The target is the HTH-type transcriptional repressor NsrR from Eubacteriales.

Target sequence: MLITKETDYALRILRALADGKRMTTAELARVEQVPLQFAYKILKKLQKNGIIRILRGPDGGSVLATELERVTLYRLMQAMEEDSSVSSCTKPGYECQWRKAHGDAVCRAHVHLTSIQKKLDDELDAKNLREILFGE

Starting nanobody, numbered sequentially along the chain: QVQLVQSGGGLVQAGGSLRLSCAASVRISSLYNIGWYRQAPGKQRELVADITGRGNTFYADSGKGRFTISRDNAKNTVYLQMNRLKPEDTAVYYCHADIPGDGPNEAWGQGTQVTVSS

The two are predicted to dock like this:
Amino acid sequence: MLITKETDYALRILRALADGKRMTTAELARVEQVPLQFAYKILKKLQKNGIIRILRGPDGGSVLATELERVTLYRLMQAMEEDSSVSSCTKPGYECQWRKAHGDAVCRAHVHLTSIQKKLDDELDAKNLREILFGE
Amino acid sequence: QVQLVQSGGGLVQAGGSLRLSCAASVRISSLYNIGWYRQAPGKQRELVADITGRGNTFYADSGKGRFTISRDNAKNTVYLQMNRLKPEDTAVYYCHADIPGDGPNEAWGQGTQVTVSS
């Protein structure tokens, strides 16, 4: 699945944080109907990638660390460690055994799949999360 | 660590143009985003324009239609072309990048004053 359940939950969490208010993990899970275990895992990934900041202590919680206008679905998928590749041969670093066995001949299927991959990646990067979530 | 070095800016009359530059110490494609914020005296810093590592652009409403962000990947440099400048565009402009990975997740340029006289 290109957009996984984890990425879908990440979108919901970011929707809840969009007004800049600090929210606890329990509040986020309740408001967006995200299972609590998933919420902890997702928030950790978002913090690792600079999208949110997690504040410690009794007044702790999560808050946006960047503008939603700067976060595209492509960037969010990278932060969630998701792969947008449409085929094994469009993955970075793929070495095709068929081409090696055929004198590095042009694979027309690879050419076409690479074109599809570019169009998909461009579309995933075309709109920011503010636009996607709120139409702004 | 990523360093951002700005150039450009200065004093211009209303209706004039300026081009800001920001040179990064890394490839632009290795960043999540790079772009400009601005801060007028007594106001909060606000996003002006942004470009993703893949080259997609965003413009805040304040500069939409007048500002153009672009990049030169060979020079690891982004440019903000500001046309039809207004006195309300007067601010310090900061280059900013979001950085992937576990290290520092952002870098800021040193700031460039833009002053638009009426």
């Amino acid at each position: 699945m290109l957009i996984t359940k984890e990425t879908d939950y990440a979108l919901r969490i970011l929707r809840a944080l969009a007004d800049g208010k600090r929210m606890t993990t329990a509040e986020l899970a309740r408001v967006e109907q995200v299972p609590l275990q998933f919420a902890y895992k997702i928030l950790k990934k978002l913090q690792k990638n600079g999208i949110i900041r997690i504040l410690r202590g009794p007044d702790g919680g999560s808050v946006l660390a960047t503008e939603l206008e700067r976060v595209t679905l492509y960037r969010l998928m990278q932060a969630m460690e998701e792969d947008s590749s449409v085929s094994s041969c469009t993955k970075p670093g793929y070495e095709c055994q068929w081409r090696k066995a055929h004198g590095d001949a042009v694979c027309r299927a690879h050419v076409h799949l690479t074109s599809i991959q570019k169009k998909l990646d461009d579309e995933l990067d075309a709109k920011n999360l503010r636009e996607i979530l709120f139409g702004e | 660590q990523v360093q951002l070095v700005q150039s450009g800016g200065g004093l211009v009359q209303a209706g004039g143009s300026l081009r800001l530059s920001c040179a990064a110490s890394v490839r632009i494609s290795s960043l999540y985003n790079i772009g400009w914020y601005r801060q007028a005296p007594g106001k909060q810093r606000e996003l002006v324009a942004d470009i993703t590592g893949r080259g997609n652009t965003f413009y805040a409403d304040s500069g939409k239609g007048r500002f153009t962000i672009s990049r030169d990947n060979a020079k690891n440099t982004v440019y903000l072309q500001m046309n039809r400048l207004k006195p309300e565009d007067t601010a310090v402009y900061y280059c900013h990048a979001d950085i992937p990975g576990d290290g520092p997740n952002e870098a800021w340029g040193q700031g460039t004053q833009v002053t638009v006289s009426s």

Every structure described here, and every gain, loss or neutral effect, is a computational estimate rather than a measurement.

The first candidate has proline in place of Asp102, in the binder's CDR3, and on this prediction binding would be about the same. Asp102 forms a salt bridge with the target's Lys48, whereas proline finds no lasting partner. That bridge therefore appears dispensable. The starting design remains the reference, the best design so far and the parent of each new candidate.

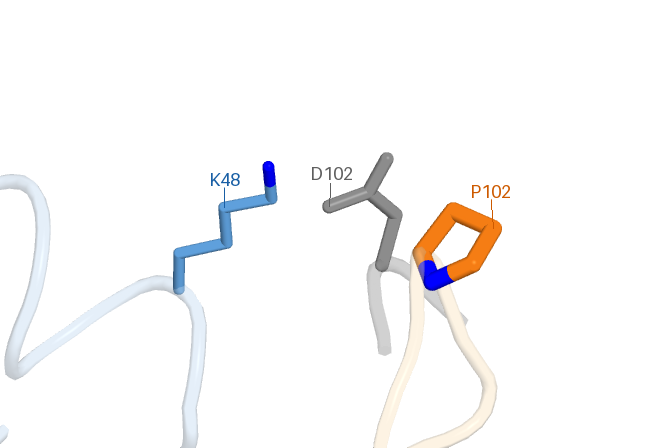
Proline in place of Asp102 near target Lys48, with the old side chain in gray, the new in orange and the target residue in blue. Dashes in these pictures mark polar contacts in a single prediction; some don't hold up in repeat predictions, and the text doesn't count them.

Taken together, histidine in place of Tyr32 and aspartate in place of Gly35, both in CDR1, are predicted to make binding far weaker. In the reference, Tyr32 hydrogen-bonds to the target's Asn49 and rests against its Arg75 and Gln78, while Gly35 grazes target Arg70. The candidate cannot be placed reliably on the target, and the comparison does not separate the two mutations.

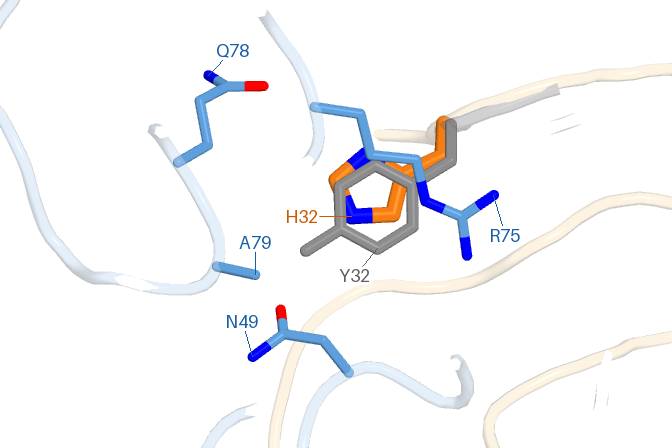
Histidine in place of Tyr32, with target Asn49, Arg75, Gln78 and Ala79.

With tyrosine in place of Gly35, the next candidate shows a large loss in computed affinity. Glycine only just reaches the target's Arg70, and no dependable binding mode emerges once it is replaced. A plausible reading is that this position has little room for a side chain, which would also fit the result with aspartate.

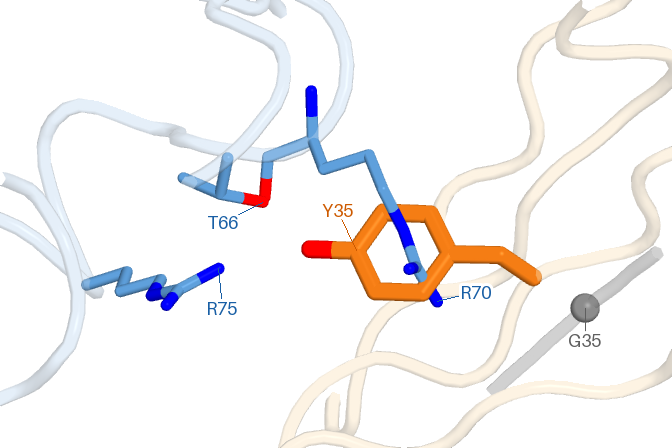
Tyrosine in place of Gly35, overlaid on the reference pose with target Thr66, Arg70 and Arg75.

Glutamate in place of Tyr32 would, as modelled, make binding far weaker. An acid might seem a natural partner for the target's Arg75, yet the complex becomes uncertain. Tyrosine offers a broad ring for the arginine to lie against and also bonds to target Asn49, a combination that charge apparently cannot replace.

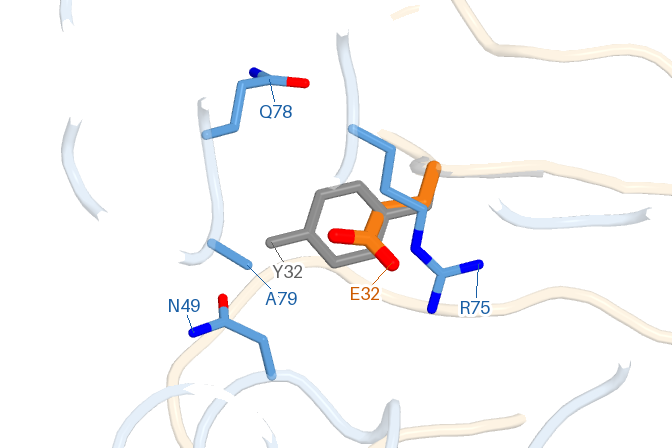
Glutamate in place of Tyr32, overlaid on the reference pose with target Asn49, Arg75, Gln78 and Ala79.

Taken alone, histidine in place of Phe58, in CDR2, is expected to make the nanobody bind less tightly than the reference. Phenylalanine lies against the target's Glu69, but the smaller, more polar histidine merely brushes target Asn128. The backbone hydrogen bond from binder His96 to target Arg70 also disappears, as does the bond from binder Asp98 to target Thr66. The larger ring may thus help to seat other parts of the interface.

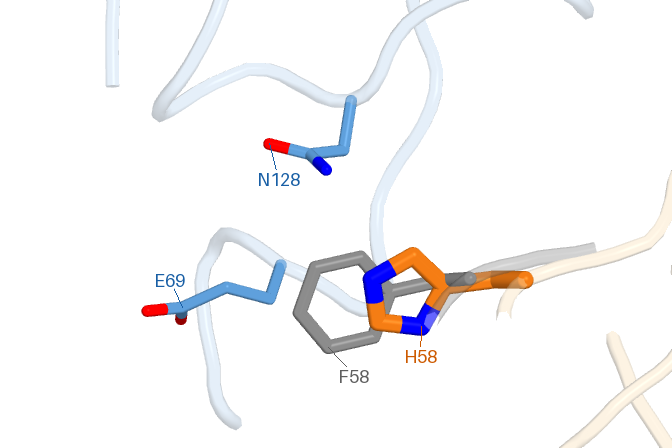
Histidine in place of Phe58, with target Glu69 and Asn128.

A candidate combining valine in place of Ala97 with serine in place of Asp102, both in CDR3, gives a large drop in predicted affinity. Ala97 has only a glancing contact with the target's Arg70, and the new contacts cannot be assigned with confidence. Since proline is tolerated at position 102, the added bulk of valine is the likelier cause, although neither mutation is tested alone.

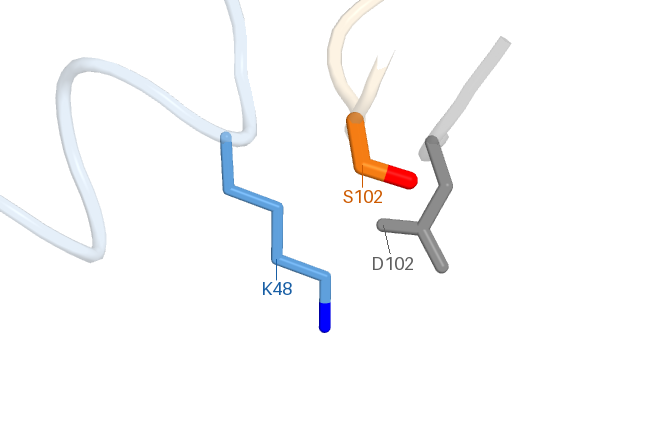
Serine in place of Asp102, superimposed on the reference complex near target Lys48.

Tyrosine in place of Arg54, in CDR2, with glutamate in place of Ala97 would on this prediction weaken binding greatly. Arg54 lies along the target's Tyr74, Asp121 and Asp125 and forms salt bridges with its Asp121 and Asp122. The candidate has no well-defined position on the target. Removing a positive charge from this acidic patch could account for that, as could enlarging residue 97.

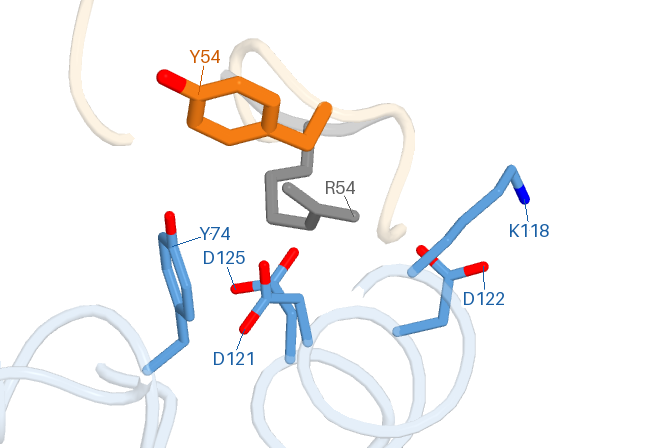
Tyrosine in place of Arg54, superimposed on the reference complex with target Tyr74, Lys118, Asp121, Asp122 and Asp125.

Carrying arginine in place of Phe58 and phenylalanine in place of Gly101, the next candidate is expected to bind far less tightly than the reference. Arginine could in principle pair with the target's Glu69, but there is no trustworthy structure to support this. Gly101, in CDR3, skims the target's Lys48 and Asn49. Either the lost ring at position 58 or a bulkier, less flexible loop might be responsible.

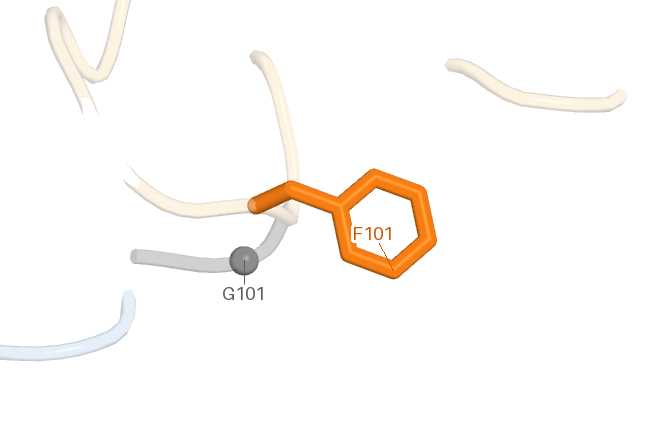
Phenylalanine in place of Gly101, overlaid on the reference pose with no target residue close enough to draw.

Aspartate in place of Tyr32, assessed against the target, yields a large computed loss in affinity. As with glutamate, the binding mode is unresolved. The shorter acid is presumably no better able to span the target's Asn49, Arg75 and Gln78 as tyrosine does.

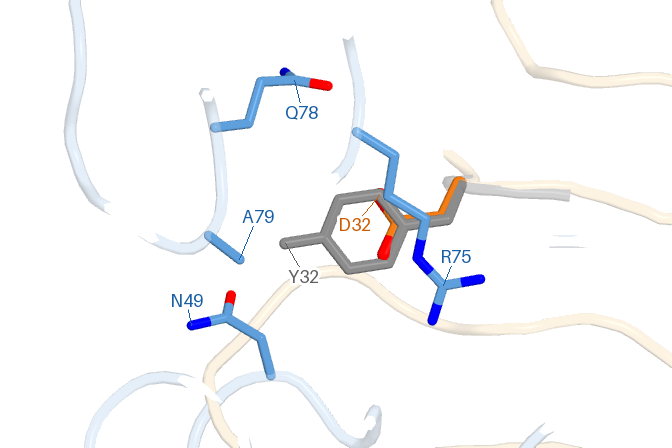
Aspartate in place of Tyr32, overlaid on the reference pose with target Asn49, Arg75, Gln78 and Ala79.

Aspartate in place of Asn33, in CDR1, and asparagine in place of Asp102 would together make predicted binding much weaker. Asn33 hydrogen-bonds to the target's Arg75 and to the backbone of its Arg70. An amide can both donate and accept hydrogen bonds, whereas a carboxylate only accepts them, so aspartate may fit poorly even beside arginines. This remains an inference, because the mutations come as a pair and the resulting complex is uncertain.

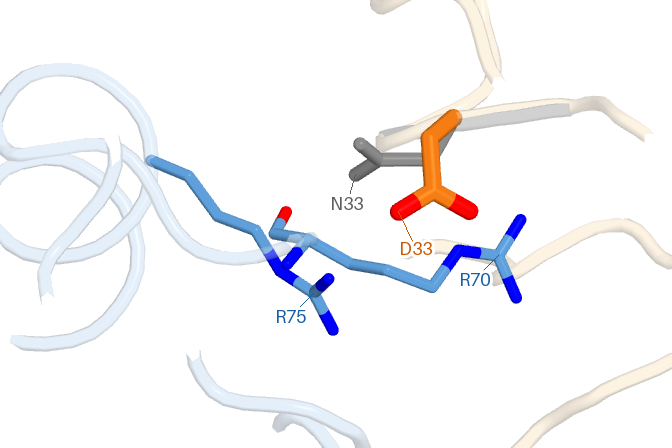
Aspartate in place of Asn33, superimposed on the reference complex with target Arg70 and Arg75.

On its own, tyrosine in place of Phe58 is predicted to give tighter binding than the reference. The ring still rests on the target's Glu69, and binder Asn56 now also settles against target Ala126. Unlike histidine or arginine, tyrosine preserves the six-membered ring. Its hydroxyl may suit the polar surroundings, although no hydrogen bond from it appears. This candidate becomes the reference, and Tyr58 is carried forward.

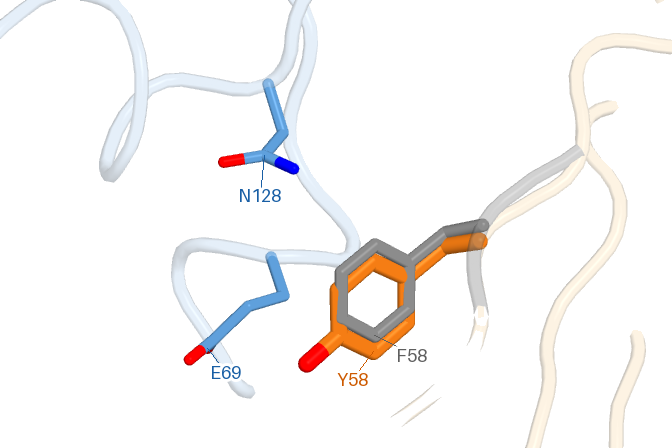
Tyrosine in place of Phe58, with target Glu69 and Asn128.

The candidate with histidine in place of Thr52 and tyrosine in place of Arg54 registers a large loss in modelled affinity. In the reference, these CDR2 residues share the acidic patch: Thr52 hydrogen-bonds to the target's Asp125, and Arg54 pairs with its Asp122. No reliable complex is found after the exchange. Both candidates lacking Arg54 fare badly, which suggests that its charge matters, but each carries a second mutation.

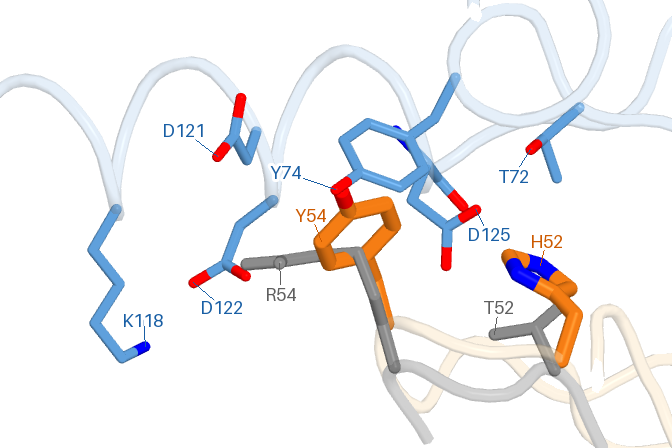
Histidine in place of Thr52 and tyrosine in place of Arg54, overlaid on the reference pose with target Thr72, Tyr74, Lys118, Asp121, Asp122 and Asp125.

On this prediction, isoleucine in place of Asp98, in CDR3, would make binding far weaker. Asp98 hydrogen-bonds to the target's Thr66 and forms salt bridges with its Arg70 and Arg75. A hydrocarbon side chain can do neither, and the candidate's placement becomes doubtful. In contrast to Asp102, this acid seems central, probably because it balances the target's arginines within the interface.

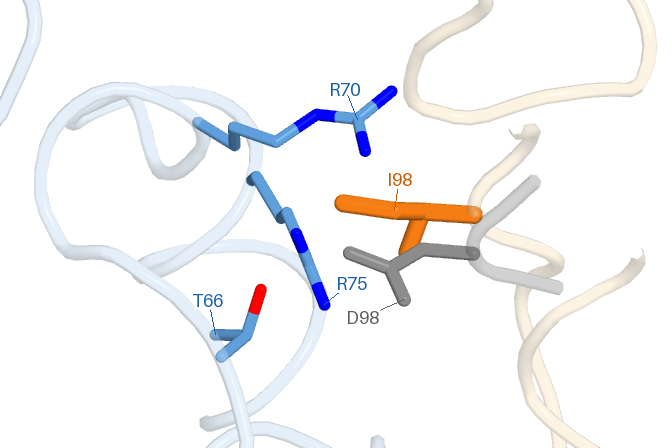
Isoleucine in place of Asp98, with target Thr66, Arg70 and Arg75.

Taken as a pair, aspartate in place of Asn56, in CDR2, and asparagine in place of His96, in CDR3, are expected to loosen binding greatly. Asn56 hydrogen-bonds to the backbone of the target's Asp125, and His96 to target Arg70. A new acid could be repelled by Asp125, and asparagine might not reproduce the geometry of histidine. Without a credible structure or separate tests, the two effects cannot be told apart.

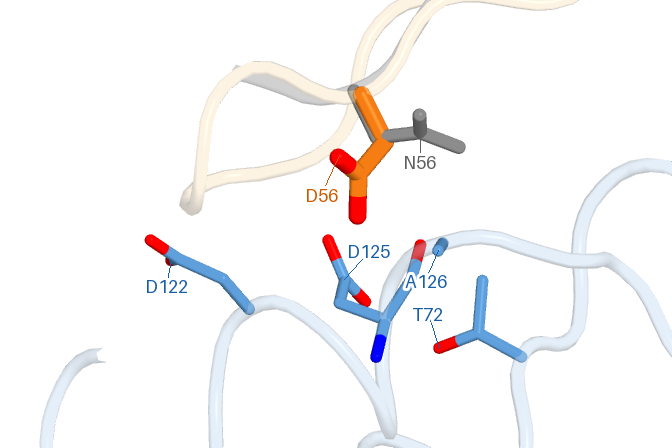
Aspartate in place of Asn56, superimposed on the reference complex with target Thr72, Asp122, Asp125 and Ala126.

Asparagine in place of Tyr32, evaluated against the target, brings a large fall in predicted affinity. Tyrosine's bond to the target's Asn49 and its contact with target Arg75 give way to an ill-defined complex. Because asparagine is neutral, negative charge alone cannot explain the losses at this position. The missing phenol ring is the more likely common cause.

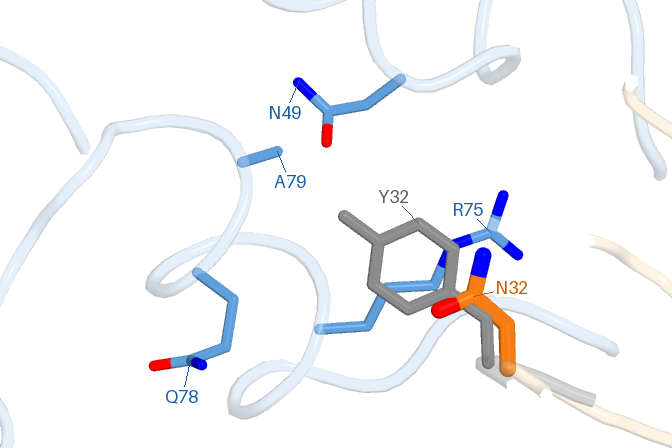
Asparagine in place of Tyr32, with target Asn49, Arg75, Gln78 and Ala79.

Lysine in place of Pro100 together with isoleucine in place of Gly103, both in CDR3, would on this prediction make binding far stronger. Neither original residue has a stable contact with the target. Ile103 has none either, and Lys100 only grazes target Gln78, while binder Asn105 gains a hydrogen bond to the backbone of target Gln47. These contacts hardly explain so large a gain. Replacing a proline and a glycine may reshape the loop, but neither mutation can be credited alone. Both are kept in the new reference.

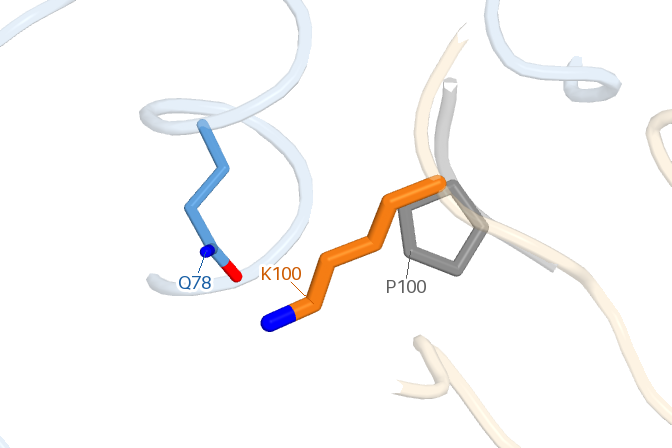
Lysine in place of Pro100, with target Gln78.

The best design overall thus has tyrosine in place of Phe58, lysine in place of Pro100 and isoleucine in place of Gly103. It is predicted to bind far better than the starting nanobody, and its interface is modelled with moderate confidence.

Final sequence: QVQLVQSGGGLVQAGGSLRLSCAASVRISSLYNIGWYRQAPGKQRELVADITGRGNTYYADSGKGRFTISRDNAKNTVYLQMNRLKPEDTAVYYCHADIKGDIPNEAWGQGTQVTVSS

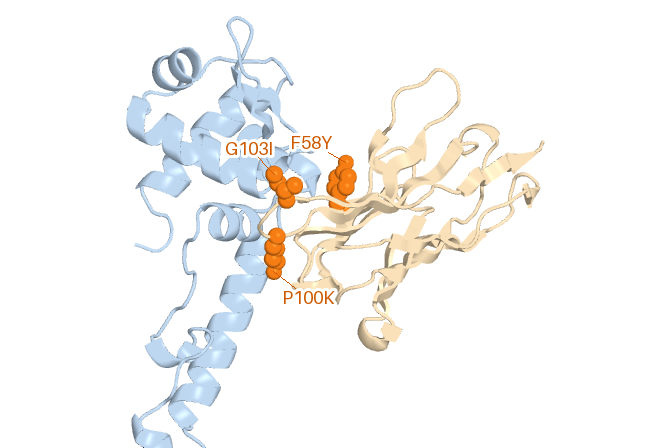
The final complex, with the target in pale blue, the binder in pale orange and the side chains that differ from the start as orange spheres.

The predictions favor a binder that complements two oppositely charged regions of NsrR. Around the target's Arg70 and Arg75, they favor an acid at binder position 98, tyrosine at 32 and probably an amide at 33. Binder His96 also engages Arg70, as do the untested Tyr37, Leu47 and Asp50. Opposite the target's Asp121, Asp122 and Asp125, they favor keeping the binder's positive Arg54 and its neutral hydrogen-bonding Thr52 and Asn56, though this evidence comes from paired mutations. Against target Glu69, position 58 does best with a six-membered aromatic ring, preferably tyrosine.

The binder's CDR3 offers some latitude where it makes little contact: Lys100 and Ile103 are favored together, and the salt bridge from Asp102 appears optional. The predictions argue against smaller polar residues at position 32, a hydrophobic replacement for Asp98, bulk at position 35 and, less certainly, larger side chains at 97. Nor do they reward giving up a well-fitted ring merely to place an opposite charge beside a target residue.